# Designing a nanobody against a DUF6894 domain-containing protein

The target, a DUF6894 domain-containing protein from an Alphaproteobacteria bacterium: MRLVTAHMPRYYFNLRGRDALLQDEHGIPLPDGESAWYQAVRSAREVIRADLQIGIGWDGQAIEIIDESGIRIDEVPLHEVAQVFL

The starting nanobody, numbered sequentially along its chain: QVQLQESGGGLVQPGGSLRLSCAASGSIRNIYSTGWYRQAPGKQREQVATIYMDGDTKYADSVKGRFTISRDNAKNTVYLQMNSLKPEDTAVYYCNAKQWLGGSGVGESWGQGTQVTVSS

Structure prediction before any mutation:
């Protein structure tokens, strides 16, 4: 076993629309990319729930998962989450 | 965090028009939708009209063709033009904004409401 100062990577979650990008400037510390993916799905459910009364199409919208190096490591398309959620 | 100030409500005769305004201030970054809801006495609050950051709009069926939502980005203000008003449109109208908070999800803000009364 090696003693190190643990570093929890920070992940950023941008909401991408057809013509715009809403950047997350804060991020949150999470253990790994898989944890970040689950967090993005949770946040996507919140977006979908917020608009459920009108019934809006989600094509072209996604949550981008960005690591500390600024690299997009994954994305969660809103239409895929809406299919499971609805 | 986001403050919403409604104005433009009042008393109007059937067939008349009103224009509601919703001015946003404070931490207005990353607002992805702004809209109008209304609540009449004894009824549930219902969505009326929403405008999204990309310009798409959605309307309740009961107001389509009579109400128009629009946005002035320079003034951080959203408008609801209400034409051909009916007694059934009588309600308190609330502005609502939804904001993207990243990993923390969606933030939601409400105005204090403005009364619209359609009566002879």
């Amino acid at each position: 076993m090696r003693l190190v100062t643990a570093h929890m990577p920070r992940y950023y979650f941008n909401l991408r629309g057809r013509d715009a990008l809403l950047q997350d400037e804060h991020g949150i510390p999470l253990p790994d990319g898989e944890s970040a993916w689950y967090q993005a799905v949770r946040s996507a459910r919140e977006v979908i729930r917020a608009d459920l009364q009108i019934g809006i199409g989600w094509d072209g919208q996604a949550i981008e998962i960005i690591d500390e190096s600024g690299i997009r490591i994954d994305e969660v398309p809103l239409h895929e989450v809406a299919q499971v959620f609805l | 965090q986001v403050q919403l100030q409604e104005s433009g409500g009042g008393l109007v005769q059937p067939g008349g028009s009103l224009r509601l305004s919703c001015a946003a201030s404070g931490s207005i970054r990353n607002i992805y939708s702004t809209g109008w809801y209304r609540q009449a006495p004894g009824k549930q609050r219902e969505q009326v009209a929403t405008i999204y950051m990309d310009g798409d709009t959605k309307y309740a069926d009961s107001v389509k063709g009579r109400f128009t939502i629009s946005r002035d980005n320079a003034k951080n203000t959203v408008y609801l033009q209400m034409n051909s008003l009916k007694p059934e449109d009588t309600a308190v109208y609330y502005c609502n904004a939804k904001q993207w908070l990243g990993g923390s999800g969606v933030g939601e803000s409400w105005g204090q409401g403005t009364q619209v009364t359609v009566s002879s």

Every structure and every effect on binding here is a computed prediction, not a measurement.

## Y32L

What happens when leucine replaces an aromatic ring in CDR1? Y32L is predicted to boost binding, and this design becomes the incumbent. Tyrosine lay against the target's Leu15 and Val47; in a shifted pose, leucine meets its Leu22, Leu52 and Ile54. A compact, nonpolar side chain may suit this greasy surface better.

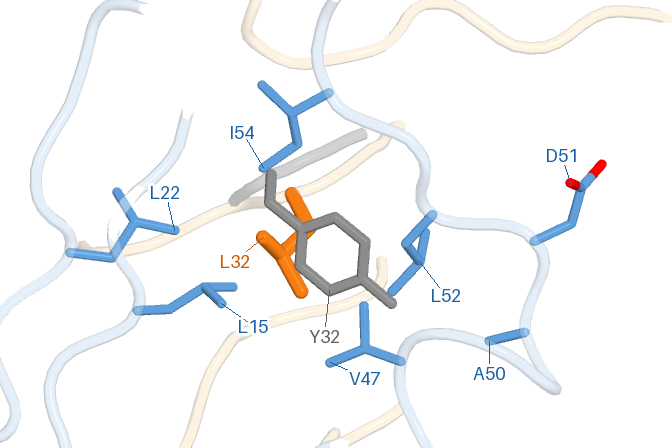
Y32L near target Leu15, Leu22, Val47, Leu52 and Ile54, with the old side chain gray, the new one orange and target residues blue. Here and below, any dashes link polar atoms that lie close in one sampled model; the text follows the consensus of the predictions, so the two can differ.

## G102A

Does one methyl group in CDR3 matter? G102A is predicted to diminish binding sharply. Glycine only grazed the target's Phe13, Asp24 and Ser43, whereas alanine rests on Asp24 and makes a backbone hydrogen bond to Ser43. These contacts do not explain the loss.

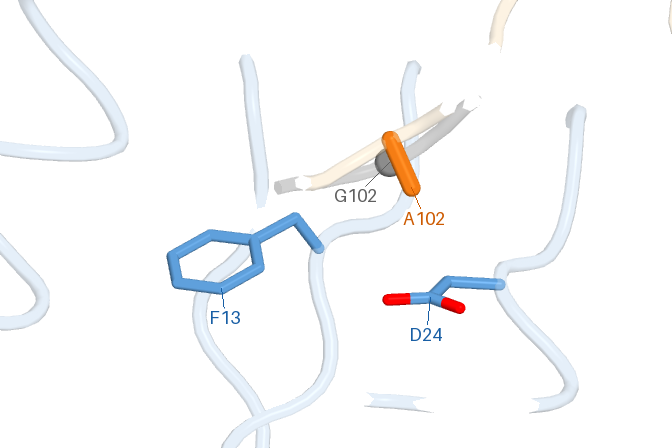
G102A beside target Phe13 and Asp24.

## N30R, K98R, G103A and V106I

What if several side chains grow at once? A steep fall in predicted binding follows N30R, K98R, G103A and V106I, and no reliable pose emerges. The original residues made hydrogen bonds to the target's Gln23, Gln39 and Glu46 and touched its Ala50. Crowding is plausible, but no single change can be blamed.

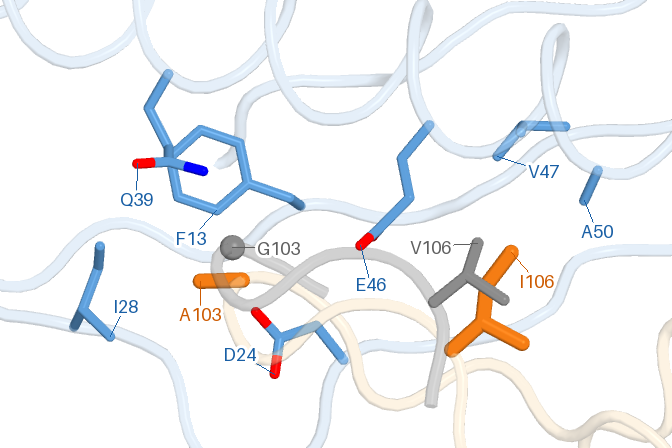
G103A and V106I with target Ile28, Gln39, Glu46 and Val47.

## D54R, W100I and G102A

How does a charge reversal in CDR2 fare alongside a reshaped CDR3? Together, D54R, W100I and G102A are predicted to diminish binding greatly. The binder's Arg54 gains a salt bridge to target Asp19, but its Ile100 keeps only target Leu15 and Leu22 from tryptophan's broad footprint and cannot hydrogen-bond to the target's Phe13 backbone. Losing the ring probably hurts, although G102A was already costly alone.

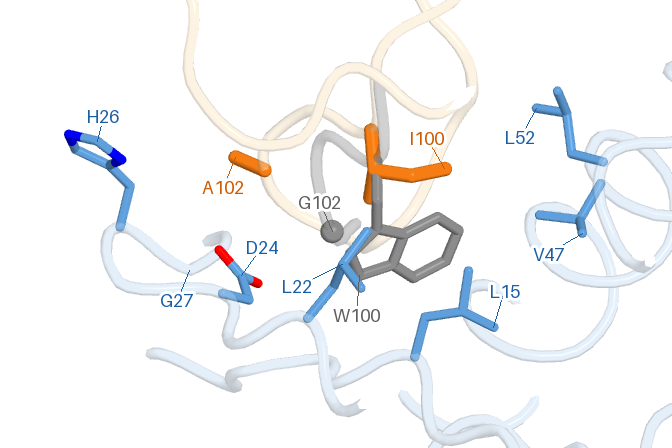
W100I and G102A near target Leu15, Leu22, Asp24 and Val47.

## G105D

Is an acid welcome at CDR3 position 105? With G105D, modelled binding drops heavily. Glycine brushed the target's Ser43 and Glu46; aspartate finds no lasting partner, and the binder's Val106 loses its backbone hydrogen bond to Glu46. Repulsion between the acids, or a distorted loop, could be responsible.

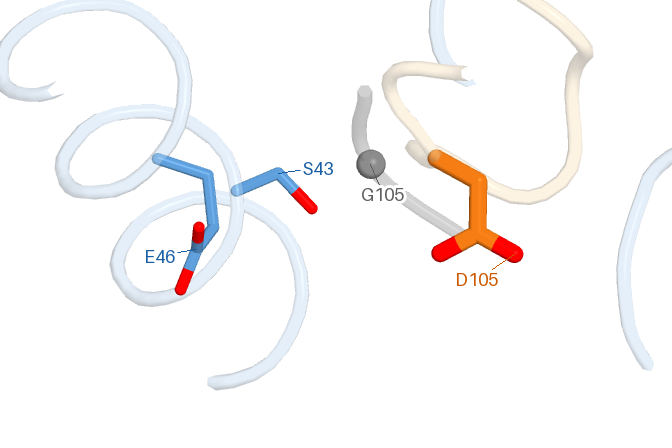
G105D beside target Ser43 and Glu46.

## Y52H, G102Y and G103R

What comes of histidine in CDR2 and bulky residues in place of CDR3 glycines? Y52H, G102Y and G103R are predicted to diminish binding severely. The pose shifts, with histidine bonding to target Asp51 and the new tyrosine leaning on target Asp24. Arginine reaches target Ile28, but glycine's backbone bond to target Gln39 disappears, suggesting that the loop accommodates this bulk poorly.

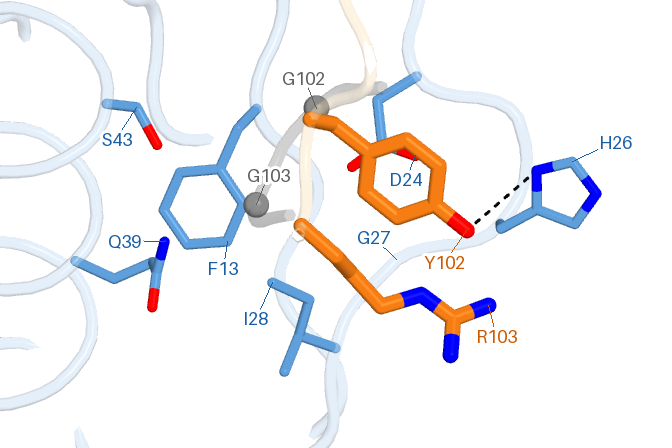
G102Y and G103R near target Asp24, Ile28, Gln39 and Ser43.

## I31L, M53F, K98Y and W100Y

What does redistributing the aromatic rings do? I31L, M53F, K98Y and W100Y are predicted to boost binding, giving a new incumbent with a shifted pose.

Methionine touched the target's Leu22 and Ile54; the binder's Phe53 now spreads over target Leu15, Gly17, Ala20 and Leu22. In CDR3, Tyr98 keeps lysine's contact with target Ala50 and trades Leu52 for Ile54, while Tyr100 preserves tryptophan's hydrogen bond to the target's Phe13 backbone. The binder's Leu31 hardly participates. Better coverage of nonpolar surface is a likely reason, though the changes share the credit.

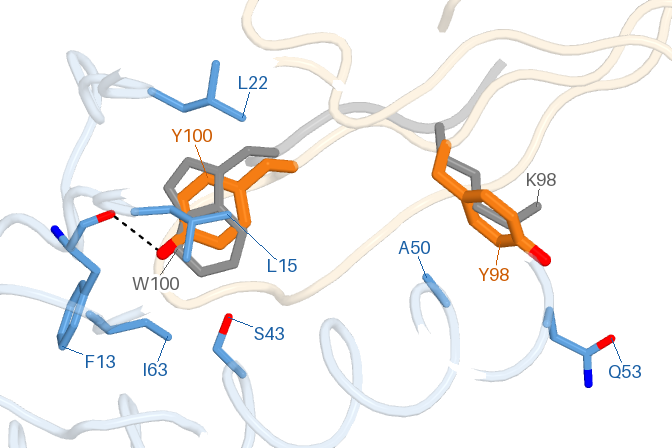
W100Y and K98Y with target Phe13, Leu15, Leu22 and Ala50.

## G103A

What does alanine alone do at CDR3 position 103? G103A leaves predicted binding about level, so the incumbent stays. The backbone bond to target Gln39 survives, and alanine adds contact with the target's Phe13, Ile28 and Gln39. There is evidently room for a methyl, but no clear reward.

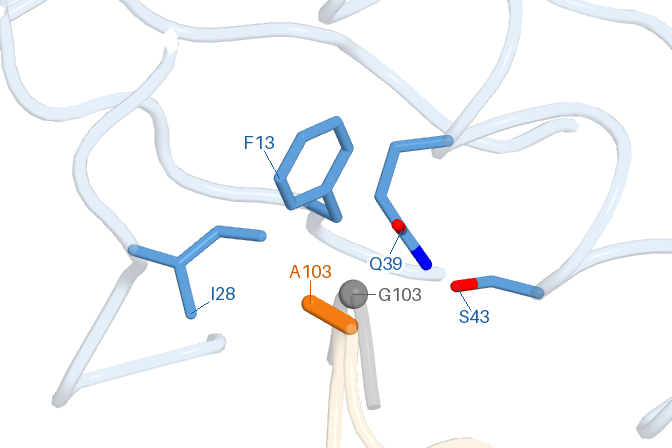
G103A among target Phe13, Ile28, Gln39 and Ser43.

## F53I, Y98L and Y100L

Can branched aliphatic residues stand in for the rings? F53I, Y98L and Y100L are predicted to diminish binding drastically, leaving no dependable pose. The rings covered target residues including Leu15, Leu22 and Ala50, and leucine cannot supply tyrosine's hydrogen bond to target Phe13. Hydrophobicity alone appears insufficient at one or more of these sites.

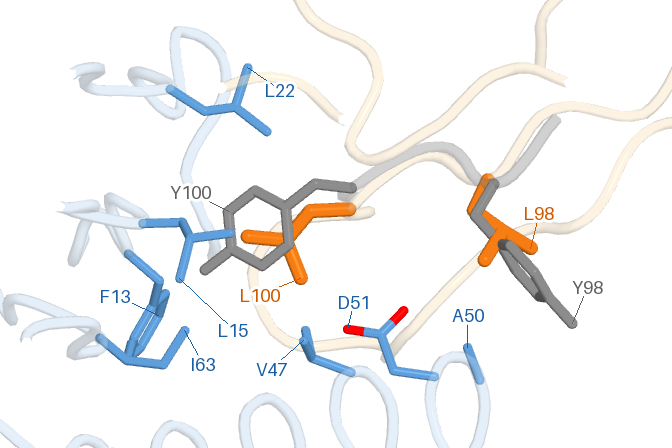
Y100L and Y98L near target Phe13, Leu15, Leu22 and Ala50.

## R29Y, F53M, D56E and Y100S

How do changes across all the CDRs combine? Predicted binding falls far under R29Y, F53M, D56E and Y100S, and the model cannot settle on a pose. The binder gives up arginine's salt bridge to target Glu25 and the rings that lay on target Leu15 and Leu22. Serine seems too small to fill tyrosine's place, though its share of the loss is unknown.

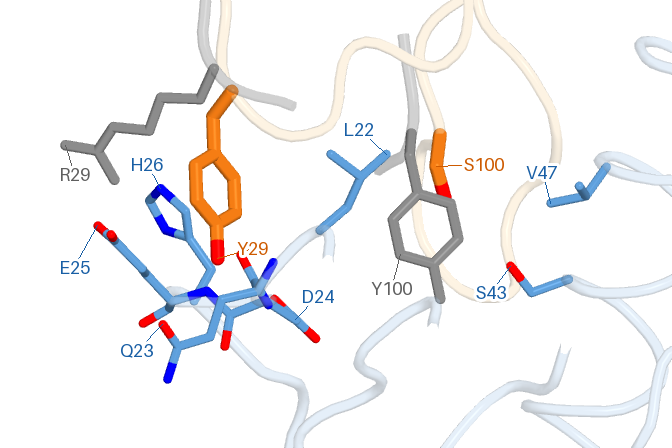
Y100S and R29Y near target Leu22, Glu25, Ser43 and Val47, with the variant laid onto the earlier design's pose.

## I28V, R29P, F53M and S104G

What if the binder keeps Tyr100 while residues elsewhere shrink? I28V, R29P, F53M and S104G are predicted to diminish binding substantially. Proline abandons the salt bridge to target Glu25, and methionine retains only target Leu22 from phenylalanine's patch. Binder positions 28 and 104 make little contact either way, so those two losses are the likelier causes.

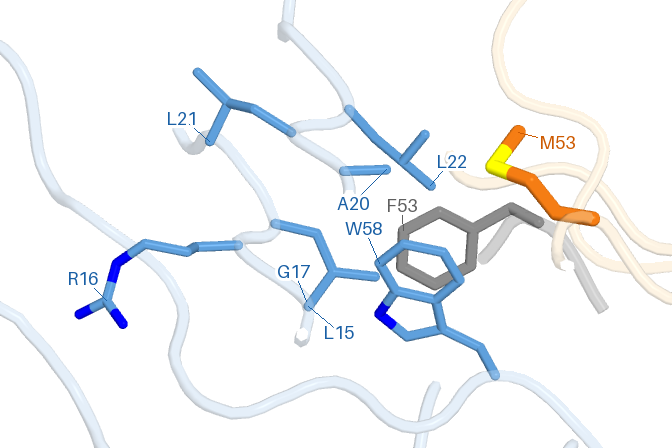
F53M with target Leu15, Gly17, Ala20 and Leu22.

## Y52N, G102A and G103A

What does a smaller CDR2 residue do alongside paired alanines in CDR3? This round's changes, Y52N, G102A and G103A, are predicted to boost binding, and all pass into the new incumbent.

Asparagine gives up tyrosine's hydrogen bonds to target Asp51 and Gln61, touching only Ile56. Nearby, the binder's Phe53 gains target Gln61 and its Asp54 gains target Gly17, so CDR2 may seat more closely. The alanines keep the backbone bonds to target Ser43 and Gln39 while adding contact with Asp24 and Ile28. G102A alone was costly in an earlier design and G103A alone was neutral, so context appears to matter.

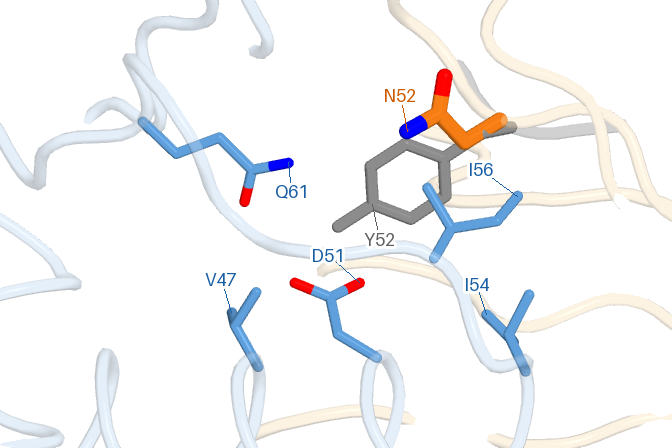
Y52N near target Asp51, Ile54, Ile56 and Gln61.

## N30M, D54W and Y98Q

What follows from swapping polar and nonpolar character at several sites? N30M, D54W and Y98Q bring a large drop in predicted binding. Methionine loses asparagine's hydrogen bond to the target's Gln23 backbone, while glutamine trades target Ile54 for a bond to Gln53. Tryptophan forfeits aspartate's salt bridge to target Arg18 and its bonds to the Arg18 and Asp19 backbone. It also takes over target Leu15 and Gly17 from the binder's Phe53, so the rings may be competing.

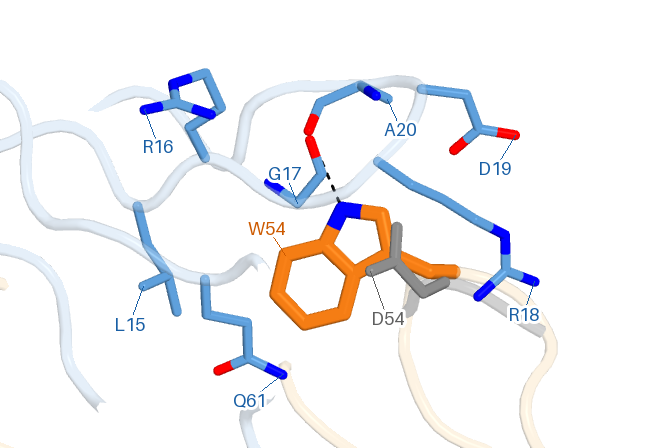
D54W beside target Leu15, Gly17, Arg18, Asp19 and Ala20.

## R29Y, N30L, D56Y and Y100E

What if an acid occupies position 100 while CDR1 and CDR2 become less polar? R29Y, N30L, D56Y and Y100E are predicted to diminish binding strongly. The pose shifts, and the salt bridges these positions made to target Glu25 and Arg18 vanish, along with the bond to Gln23. Glutamate engages only target Ser43, probably because a charge is ill suited to the nonpolar surface tyrosine covered.

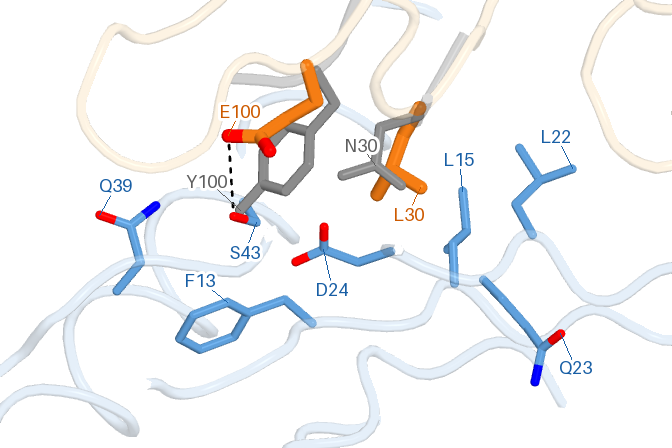
Y100E and N30L near target Phe13, Leu15, Leu22, Gln23 and Ser43, with the old binder laid onto the new pose.

## D56E

Does the length of this CDR2 acid matter? D56E is predicted to leave binding essentially unchanged, and the incumbent keeps aspartate. Glutamate preserves the salt bridge to target Arg18 and reaches Ile56, but the binder's Asp54 loses its own bridge to Arg18. The gain and loss may cancel.

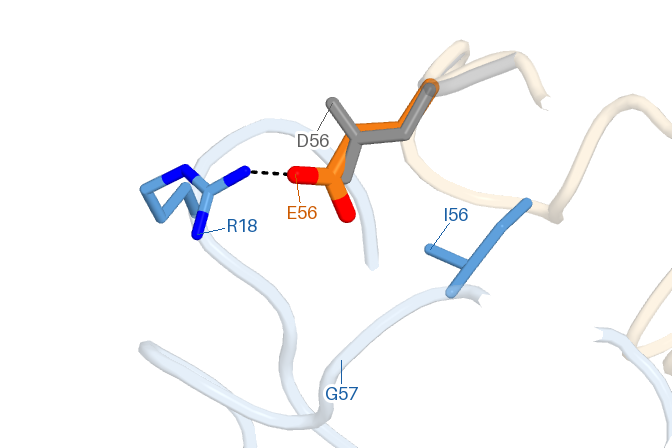
D56E with target Arg18, Ile56 and Gly57.

## N30V, K58G and A102N

What happens when an asparagine leaves CDR1, another enters CDR3 and CDR2 sheds a lysine? Computed binding is much diminished by N30V, K58G and A102N. Valine loses the bond to target Gln23, glycine loses lysine's contact with target Ile56, and salt bridges from binder Arg29 and Asp54 break. The new asparagine's hydrogen bond to target Asp24 apparently cannot compensate.

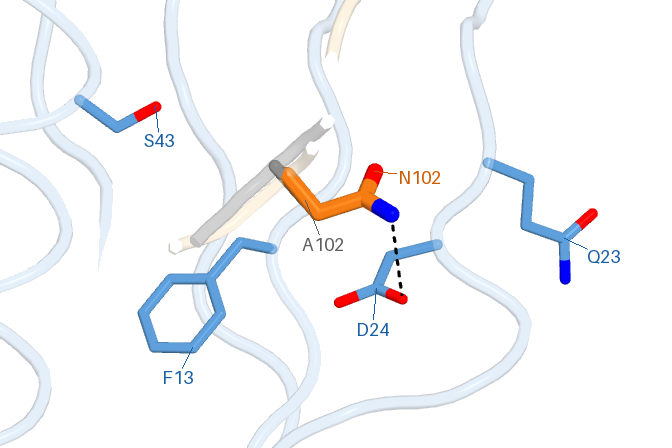
A102N near target Phe13, Gln23, Asp24 and Ser43.

## Y98A

How much does the ring at CDR3 position 98 contribute? Y98A makes no appreciable difference to predicted binding, and the incumbent is retained. Tyrosine's contacts with target Ala50 and Ile54 disappear, but the binder's Val106 picks up Ala50. In this design the ring seems dispensable.

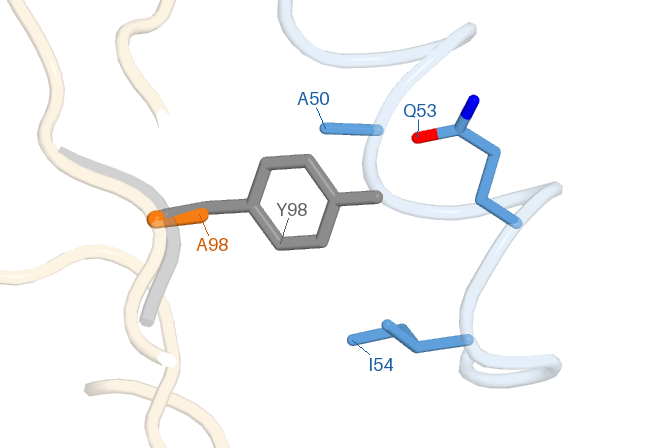
Y98A near target Ala50, Gln53 and Ile54.

## What this target wants

The best design carries I31L, Y32L, Y52N, M53F, K98Y, W100Y, G102A and G103A, and is predicted to bind far better than the start, with a confidently modelled interface.

Its sequence: QVQLQESGGGLVQPGGSLRLSCAASGSIRNLLSTGWYRQAPGKQREQVATINFDGDTKYADSVKGRFTISRDNAKNTVYLQMNSLKPEDTAVYYCNAYQYLAASGVGESWGQGTQVTVSS

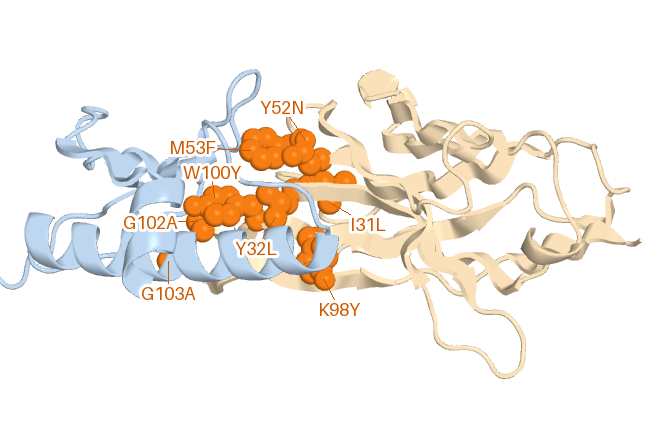
The whole final complex, with the target pale blue, the binder pale orange and side chains that differ from the start as orange spheres.

The predictions favor aromatic rings at binder positions 53 and 100, covering the target's Leu15 and Leu22, with the latter ring also donating a hydrogen bond to the target's Phe13 backbone. Leucine is preferred to tyrosine at binder position 32, near target Val47.

Around this core, they favor binder Arg29 against target Glu25, binder Asn30 against the target's Gln23 backbone, and acids at binder positions 54 and 56 facing target Arg18. Small residues at binder positions 102 and 103 suit backbone bonding to target Ser43 and Gln39, although alanine at 102 succeeded only together with Y52N and G103A. Binder position 98 tolerates alanine, and 56 accepts either acid.

The predictions argue against aspartate at binder position 105, bulk at 102 and 103, nonaromatic residues at 53 and 100, and stripping away the polar rim. Only the first of these warnings rests on an isolated change; the others are inferred from combinations.